Reshaping a minibinder against Repressor protein CI

The target is Repressor protein CI, or possibly one domain of it: MAVSRDPHSILTQSIRFLGDDKLTMTLKMLRVGKGLSQTELGKEIGVSQTTISAWEQGLSKPSSRNIYALAQLYAIDPSVIFDALFKQKS

The starting design is a minibinder of 79 residues: QSAMERIFRHFEENIDSYSEQVLEDLQELVEEFLRRRPGISPSFRRELERLLRRLRRIIRRRRRERRRAGRRARRRRNQ

Backbone model:
Amino acid sequence: MAVSRDPHSILTQSIRFLGDDKLTMTLKMLRVGKGLSQTELGKEIGVSQTTISAWEQGLSKPSSRNIYALAQLYAIDPSVIFDALFKQKS
Amino acid sequence: QSAMERIFRHFEENIDSYSEQVLEDLQELVEEFLRRRPGISPSFRRELERLLRRLRRIIRRRRRERRRAGRRARRRRNQ
């Protein structure tokens, strides 16, 4: 059975078309699409709610370890998040 | 743009399953998208504005219900 049955698959295919604030929008869209609060996401990947808030406000960036944890939680290729990290502000 | 339409329809289809906090985050997301994308089609803009009005209404209702429940609980304990 193909892994694309994840309810996030439409979201991940579409995220590549985001504009200038790609990382912050990508992170928030993935979380909201999964139906998680910042507190719930923090519990799932082992970081504080404040850390996730800072990522989504652009005050800090997730580490590679955090990106892999997010990708695993969301069942997506980590390149979805890495691409957003390296292409923001264009 | 049809990809973005599918994303926001996904959010709208799941709106009843989201917690108040997730709904507030979705409201902020829709507001930010509208602000940053003035060139989207008129029909898509209208759909997002309708979604935003629905979100605002639902969030206001849940906040009122939470506040009323909290007041009733405090009154019972104080009597």

The site spans two target helices and nearby loops. It offers nonpolar side chains, including target Leu11, Leu18, Met25, Met29 and Val32, alongside the charged target residues Asp21, Lys28 and Arg31. The binder meets this surface with its first two helices and adjoining loops.

All structures and binding effects here are computed, not measured. Each design is made from the best one so far, called the working design, and compared with it. Residues belong to the binder unless marked as the target's.

With methionine in place of Leu29 and threonine in place of Glu32, does predicted binding go down?

Result: Yes, it falls sharply, and the starting design stays. In the second helix, methionine keeps leucine's contacts with target Met25, Lys28 and Met29 and adds target Val32. Threonine still touches target Met25 and removes a negative charge near target Asp21, while Arg36 stops packing against that aspartate. These modest changes do not explain so large a loss.

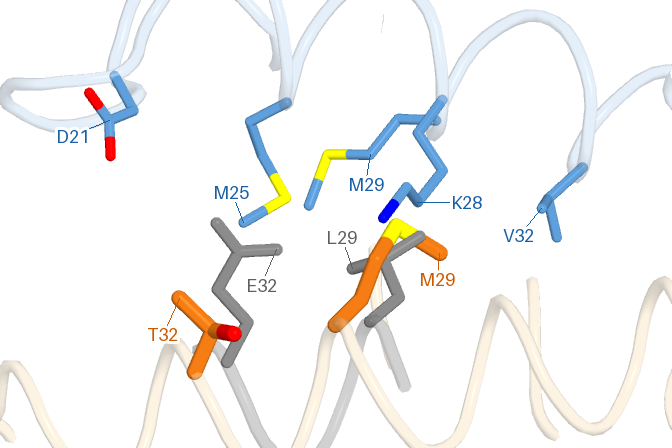
Methionine in place of Leu29 and threonine in place of Glu32, with old side chains gray, new ones orange, and target Asp21, Met25, Lys28, Met29 and Val32 blue. The close-ups each come from a single predicted structure, whose polar contacts are dashed; the text counts only contacts that most of the models share.

True or false: proline in place of Ala3, with isoleucine in place of Leu29, changes predicted binding very little.

Result: False; predicted binding improves, and both mutations enter the working design. Pro3, early in the first helix, keeps alanine's contact with target Ser14 and adds a hydrogen bond to it through the binder backbone. Ile29 retains leucine's partners and also reaches target Val32. Meanwhile, Ile7 takes over from Phe8 against target Met29. Either mutation could account for the gain.

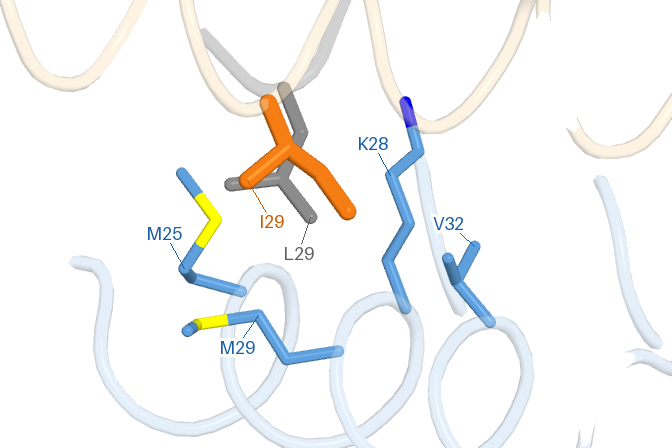
Isoleucine in place of Leu29, beside target Met25, Lys28, Met29 and Val32.

True or false: a design with histidine in place of Arg37 and methionine in place of Phe44 would outperform the working design.

Result: False, it is predicted to bind far less well. In a loop, Arg37 only grazes target Leu18, whereas histidine hydrogen-bonds to the backbone of target Phe17. However, Ile7 and Phe11 both lose target Met29. Position 44, in the third helix, has no lasting target contact with either side chain, so any harm there may come through the binder's own fold.

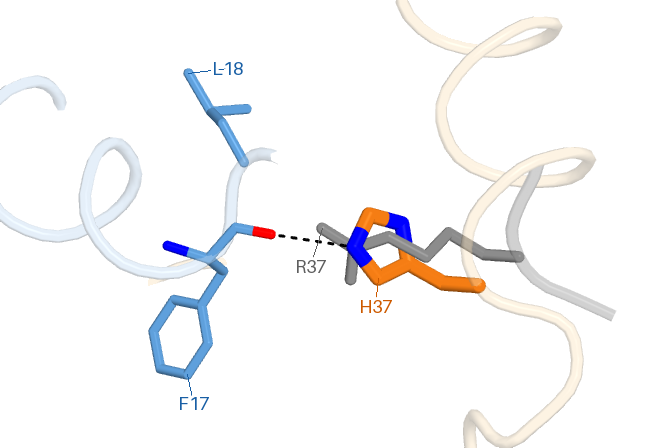
Histidine in place of Arg37, near target Phe17 and Leu18.

After putting threonine in place of His10 and aspartate in place of Ile29, does modelled binding weaken?

Result: Yes, greatly, and the binder can no longer be placed reliably. In the working design, His10 touches target Pro7 and hydrogen-bonds to the backbone of target Gly33, while Ile29 sits in a largely nonpolar patch. Burying a charged aspartate there is probably costly, though losing the histidine may also matter.

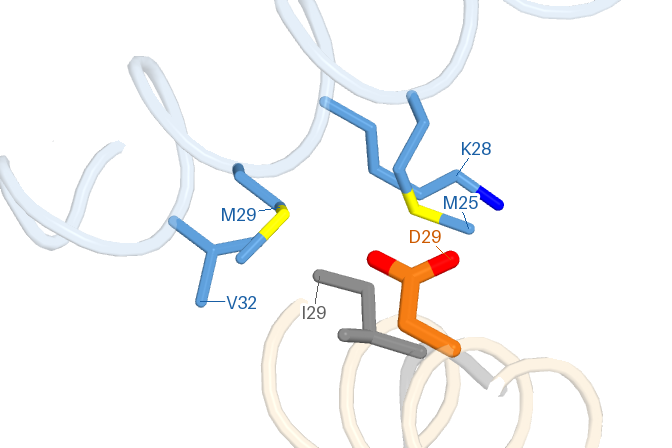
Aspartate in place of Ile29, laid onto the working design's pose with target Met25, Lys28, Met29 and Val32.

True or false: valine in place of Ile7, with tyrosine in place of His10, leaves predicted binding much as it is.

Result: False; binding is predicted to strengthen, and this becomes the working design. Tyr10 preserves histidine's contact with target Pro7 and its hydrogen bond to the backbone of target Gly33, and adds packing against target His8 and Gly33. The smaller Val7 keeps target Leu11 but gives up target Ser14 and Met29, and Val22 loses target Ser37. The larger ring plausibly helps by covering more surface, but the two mutations are not tested apart.

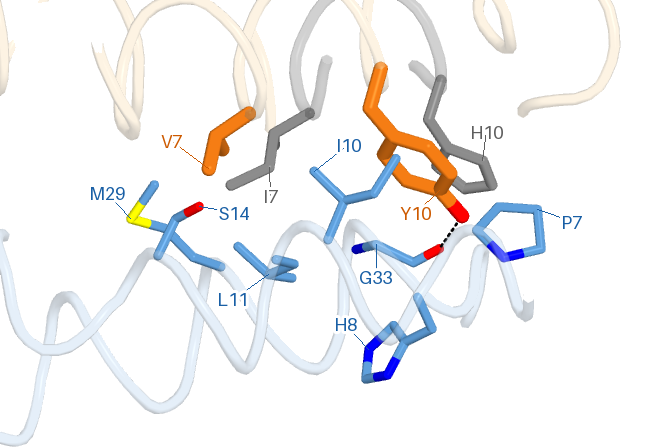
Valine in place of Ile7 and tyrosine in place of His10, among target Pro7, His8, Ile10, Leu11, Ser14, Met29 and Gly33.

True or false: glutamine in place of Tyr18, with tryptophan in place of Ile29, would beat the working design.

Result: False, predicted binding is much poorer, with no dependable model of the complex. Tryptophan may be too bulky for the space isoleucine fills among target Met25, Lys28, Met29 and Val32. The other mutation removes a loop ring that rests on target Gly35, which offers a second possible cause.

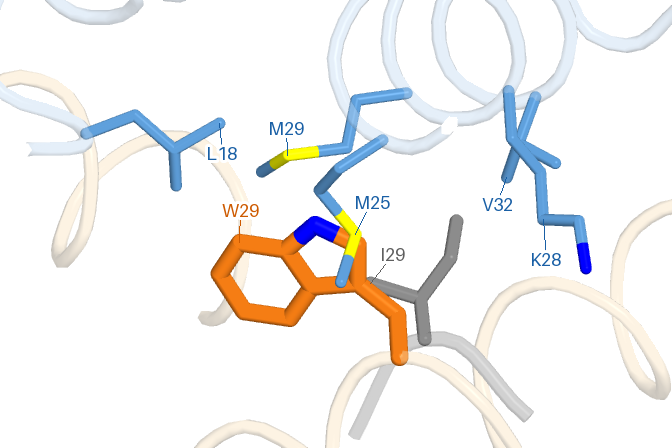
Tryptophan in place of Ile29, laid onto the working design's pose with target Leu18, Met25, Lys28, Met29 and Val32.

With valine in place of Phe33 and histidine in place of Arg37, does computed binding drop?

Result: Yes, it drops. Phe33, in the second helix, brushes target Leu18 and Met25, while valine makes no lasting contact. Histidine keeps the hydrogen bond that Arg37 now makes to the backbone of target Leu18, and also packs against that residue. Phe11 loses target Gly33. The ring of Phe33 may support the interface more than its light contacts suggest.

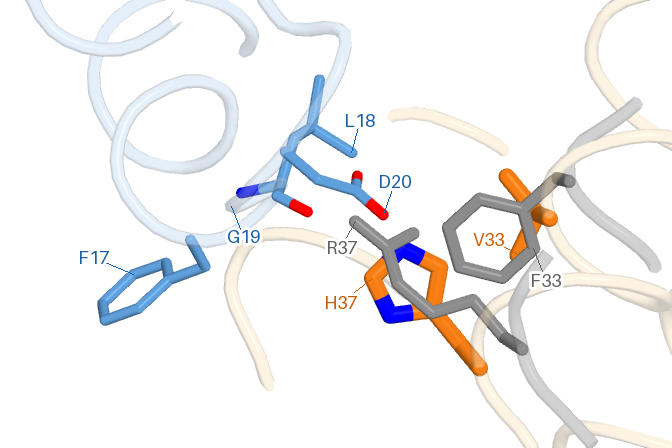
Histidine in place of Arg37 and valine in place of Phe33, near target Phe17, Leu18, Gly19 and Asp20.

True or false: methionine in place of Phe11, with lysine in place of Arg62, makes little difference to predicted binding.

Result: False; predicted binding deteriorates. Phe11 spans target Met29, Val32 and Gly33, but methionine reaches only the valine. Neighboring Tyr10 also loses its packing and hydrogen bond at target Gly33, and new contacts from Met4, Val7 and Arg37 evidently do not compensate. Position 62, in the third helix, does not engage the target in either form, so the missing ring is the likelier cause.

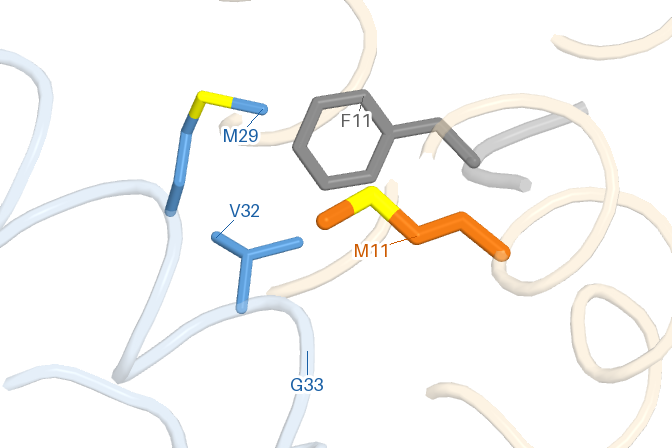
Methionine in place of Phe11, beside target Met29, Val32 and Gly33.

True or false: a design with valine in place of Phe33 and methionine in place of Phe44 would outperform the working design.

Result: False, it is expected to bind much more weakly. Val33 skims target Leu18 but misses target Met25, and position 44 again has no steady partner on the target. Val7 and Arg37 even gain contacts, so the interface explains little. Both designs carrying Met44 fare very poorly, hinting that Phe44 supports the fold, although neither isolates it.

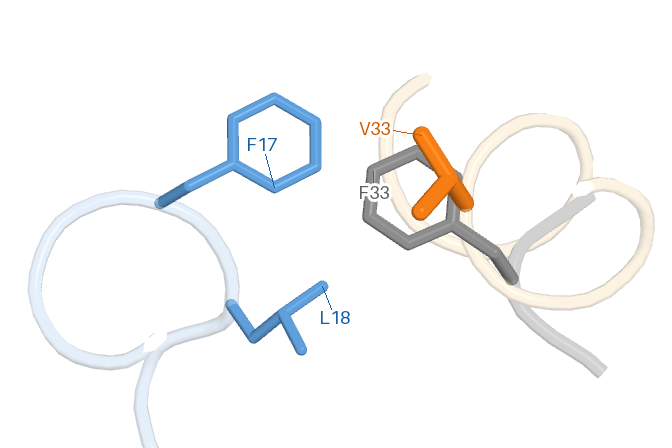
Valine in place of Phe33, near target Phe17 and Leu18.

After putting glutamate in place of Asp25 and serine in place of Glu32, does predicted binding go down?

Result: Yes, by a wide margin. In the second helix, the longer Glu25 keeps aspartate's salt bridge to target Arg31 and adds packing and a salt bridge with target Lys28. The short Ser32, however, retains little of glutamate's contact with target Met25, and Arg37 loses its hydrogen bond to target Leu18. Both designs that shorten Glu32 do badly, so its reach may matter.

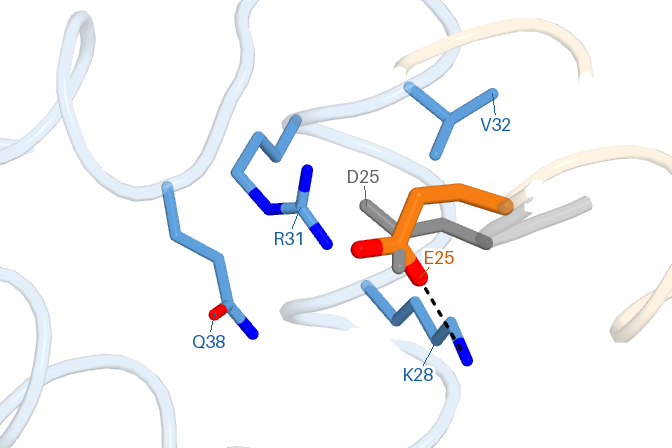
Glutamate in place of Asp25, with target Lys28, Arg31, Val32 and Gln38.

True or false: tyrosine in place of Glu28, with histidine in place of Arg37, changes modelled binding very little.

Result: True, and the working design is retained. Tyr28 trades a salt bridge with target Lys28 for packing against it. His37 gives up the hydrogen bond to target Leu18 and only brushes target Gly19. Both positions may be tolerant, or the two effects may cancel.

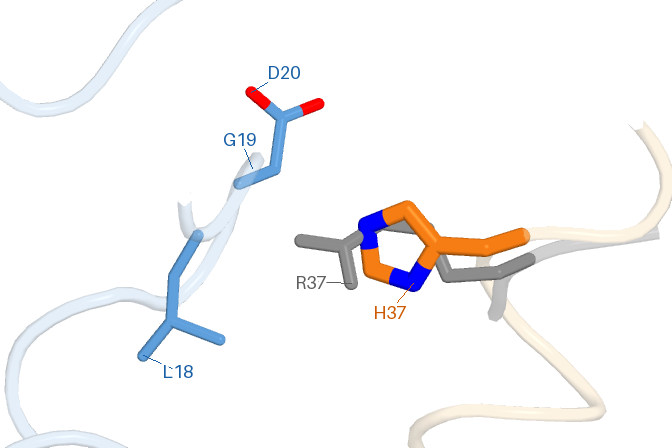
Histidine in place of Arg37, near target Leu18, Gly19 and Asp20.

True or false: arginine in place of Met4, with lysine in place of Arg36, would improve on the working design.

Result: False, predicted binding is far weaker, and the binder shifts on the target. Met4 lies against target Ser14 and Leu18, whereas arginine finds no stable partner. Position 36 swaps a faint contact with target Asp21 for one with target Ser90. Pro3, Val7 and Arg37 lose contacts, though Tyr10 gains target Ile10. A charge at position 4 may unseat the first helix.

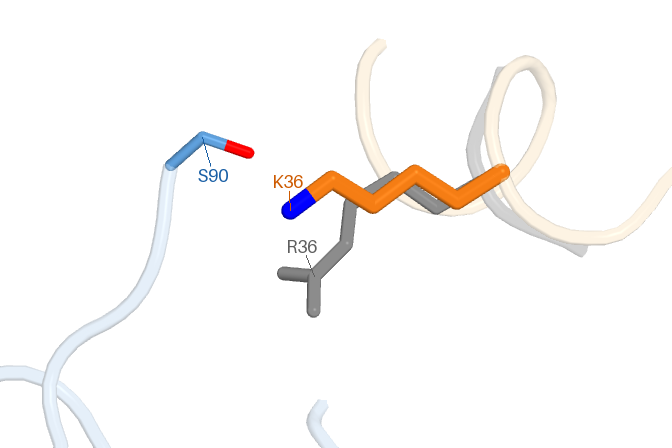
Lysine in place of Arg36, near target Ser90, with the earlier binder laid onto the new pose.

With aspartate in place of Phe8 and alanine in place of Val22, does computed binding decline?

Result: Yes, steeply, and no trustworthy bound arrangement emerges. In the current working design, Phe8 touches target Met29, and Val22 nestles against target Val32, Gly35 and Leu36. One mutation puts a charge where a nonpolar ring sits and the other shrinks a well-surrounded side chain, so both plausibly cost hydrophobic packing.

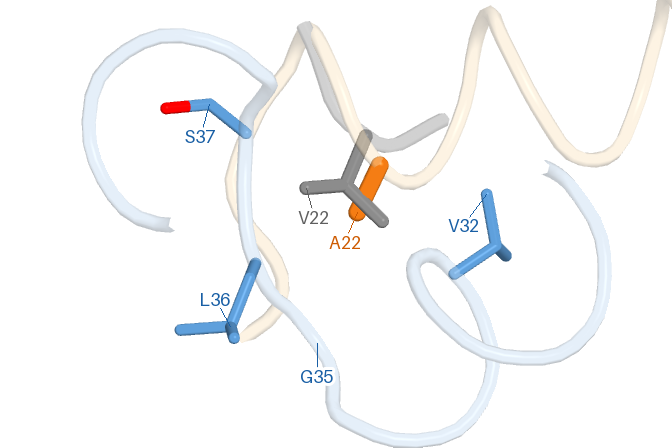
Alanine in place of Val22, laid onto the working design's pose with target Val32, Gly35, Leu36 and Ser37.

True or false: aspartate in place of Met4, with tryptophan in place of Phe11, hardly alters predicted binding.

Result: False; predicted binding worsens. Asp4 hydrogen-bonds to target Ser14 but lacks methionine's packing. Trp11 exchanges target Met29 for target Leu11 and hydrogen-bonds to the backbone of target Val32. Elsewhere, Gln21 gains hydrogen bonds to target Gln38, while Pro3 loses its packing and Tyr10 its hydrogen bond. The new polar contacts apparently fail to repay these losses.

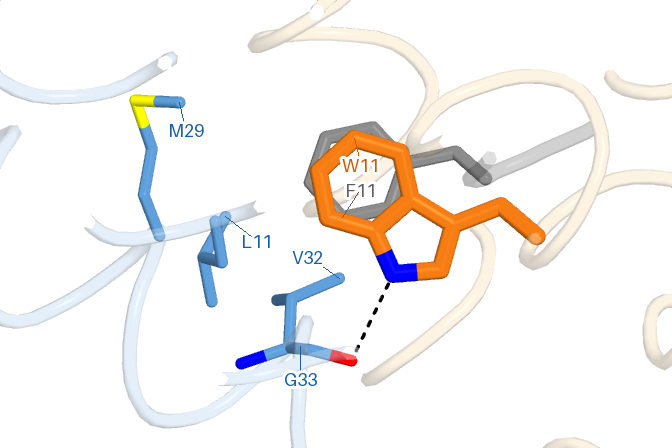
Tryptophan in place of Phe11, among target Leu11, Met29, Val32 and Gly33.

True or false: a design with phenylalanine in place of Met4 and tryptophan in place of Val22 would outdo the working design.

Result: False, it falls far behind in predicted binding, and its position on the target is uncertain. Both side chains remain hydrophobic, so shape is a likely problem. Tryptophan may not fit where valine meets the target loop at Gly35 and Leu36, and phenylalanine may adapt less readily than methionine to target Ser14 and Leu18.

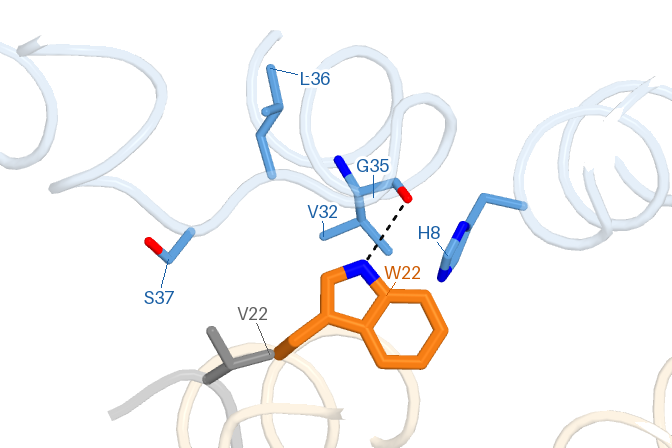
Tryptophan in place of Val22, laid onto the working design's pose with target His8, Val32, Gly35, Leu36 and Ser37.

After putting histidine in place of Pro3 and tyrosine in place of Arg6, does predicted binding go down?

Result: No, it stays about level, and neither mutation is kept. Like proline, His3 rests against target Ser14 and Phe17, and it adds a hydrogen bond to the serine. Arg6 only skims target Ile10, and tyrosine touches target Ile10 and Ser14 just as lightly. This end of the first helix seems to accept varied side chains.

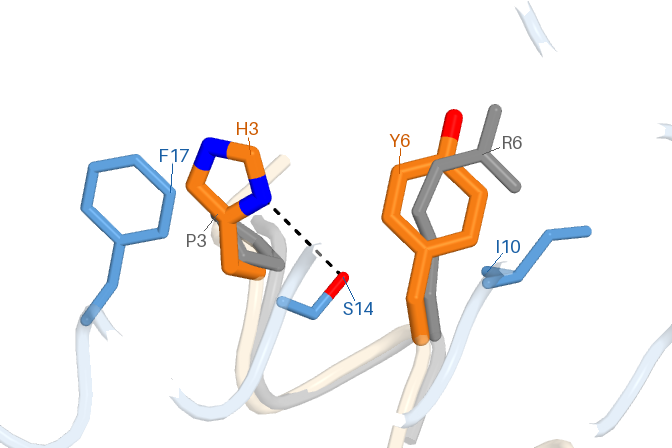
Histidine in place of Pro3 and tyrosine in place of Arg6, beside target Ile10, Ser14 and Phe17.

The best design overall carries Pro3, Val7, Tyr10 and Ile29. It is predicted to bind far better than the starting design, with a confidently modelled interface.

Its sequence is: QSPMERVFRYFEENIDSYSEQVLEDLQEIVEEFLRRRPGISPSFRRELERLLRRLRRIIRRRRRERRRAGRRARRRRNQ

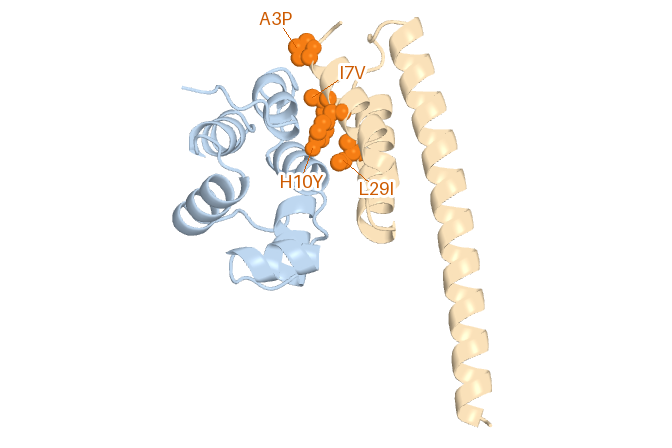
The whole final complex, with the target pale blue, the binder pale orange and side chains that differ from the start as orange spheres.

The predictions favor a closely fitted, largely nonpolar face across two binder helices. On the first, they favor methionine at position 4 against target Ser14 and Leu18, valine at 7 against target Leu11, and phenylalanines at 8 and 11 around target Met29. Tyrosine at 10 extends this face to target Pro7 and His8 and hydrogen-bonds to target Gly33. On the second helix, they favor medium-sized, branched side chains at 22 and 29, both touching target Val32. The best design also keeps Asp25 paired with target Arg31, Glu32 against target Met25, and phenylalanines at 33 and 44 that may support the fold. Positions 3, 6, 28 and 37 appear more forgiving.

Because the mutations come in pairs, each preference is an inference. Taken together, the predictions argue against charges at 4, 8 and 29, tryptophan at 22 or 29, smaller side chains at 22, 32 and 33, and giving up the central nonpolar packing for extra hydrogen bonds.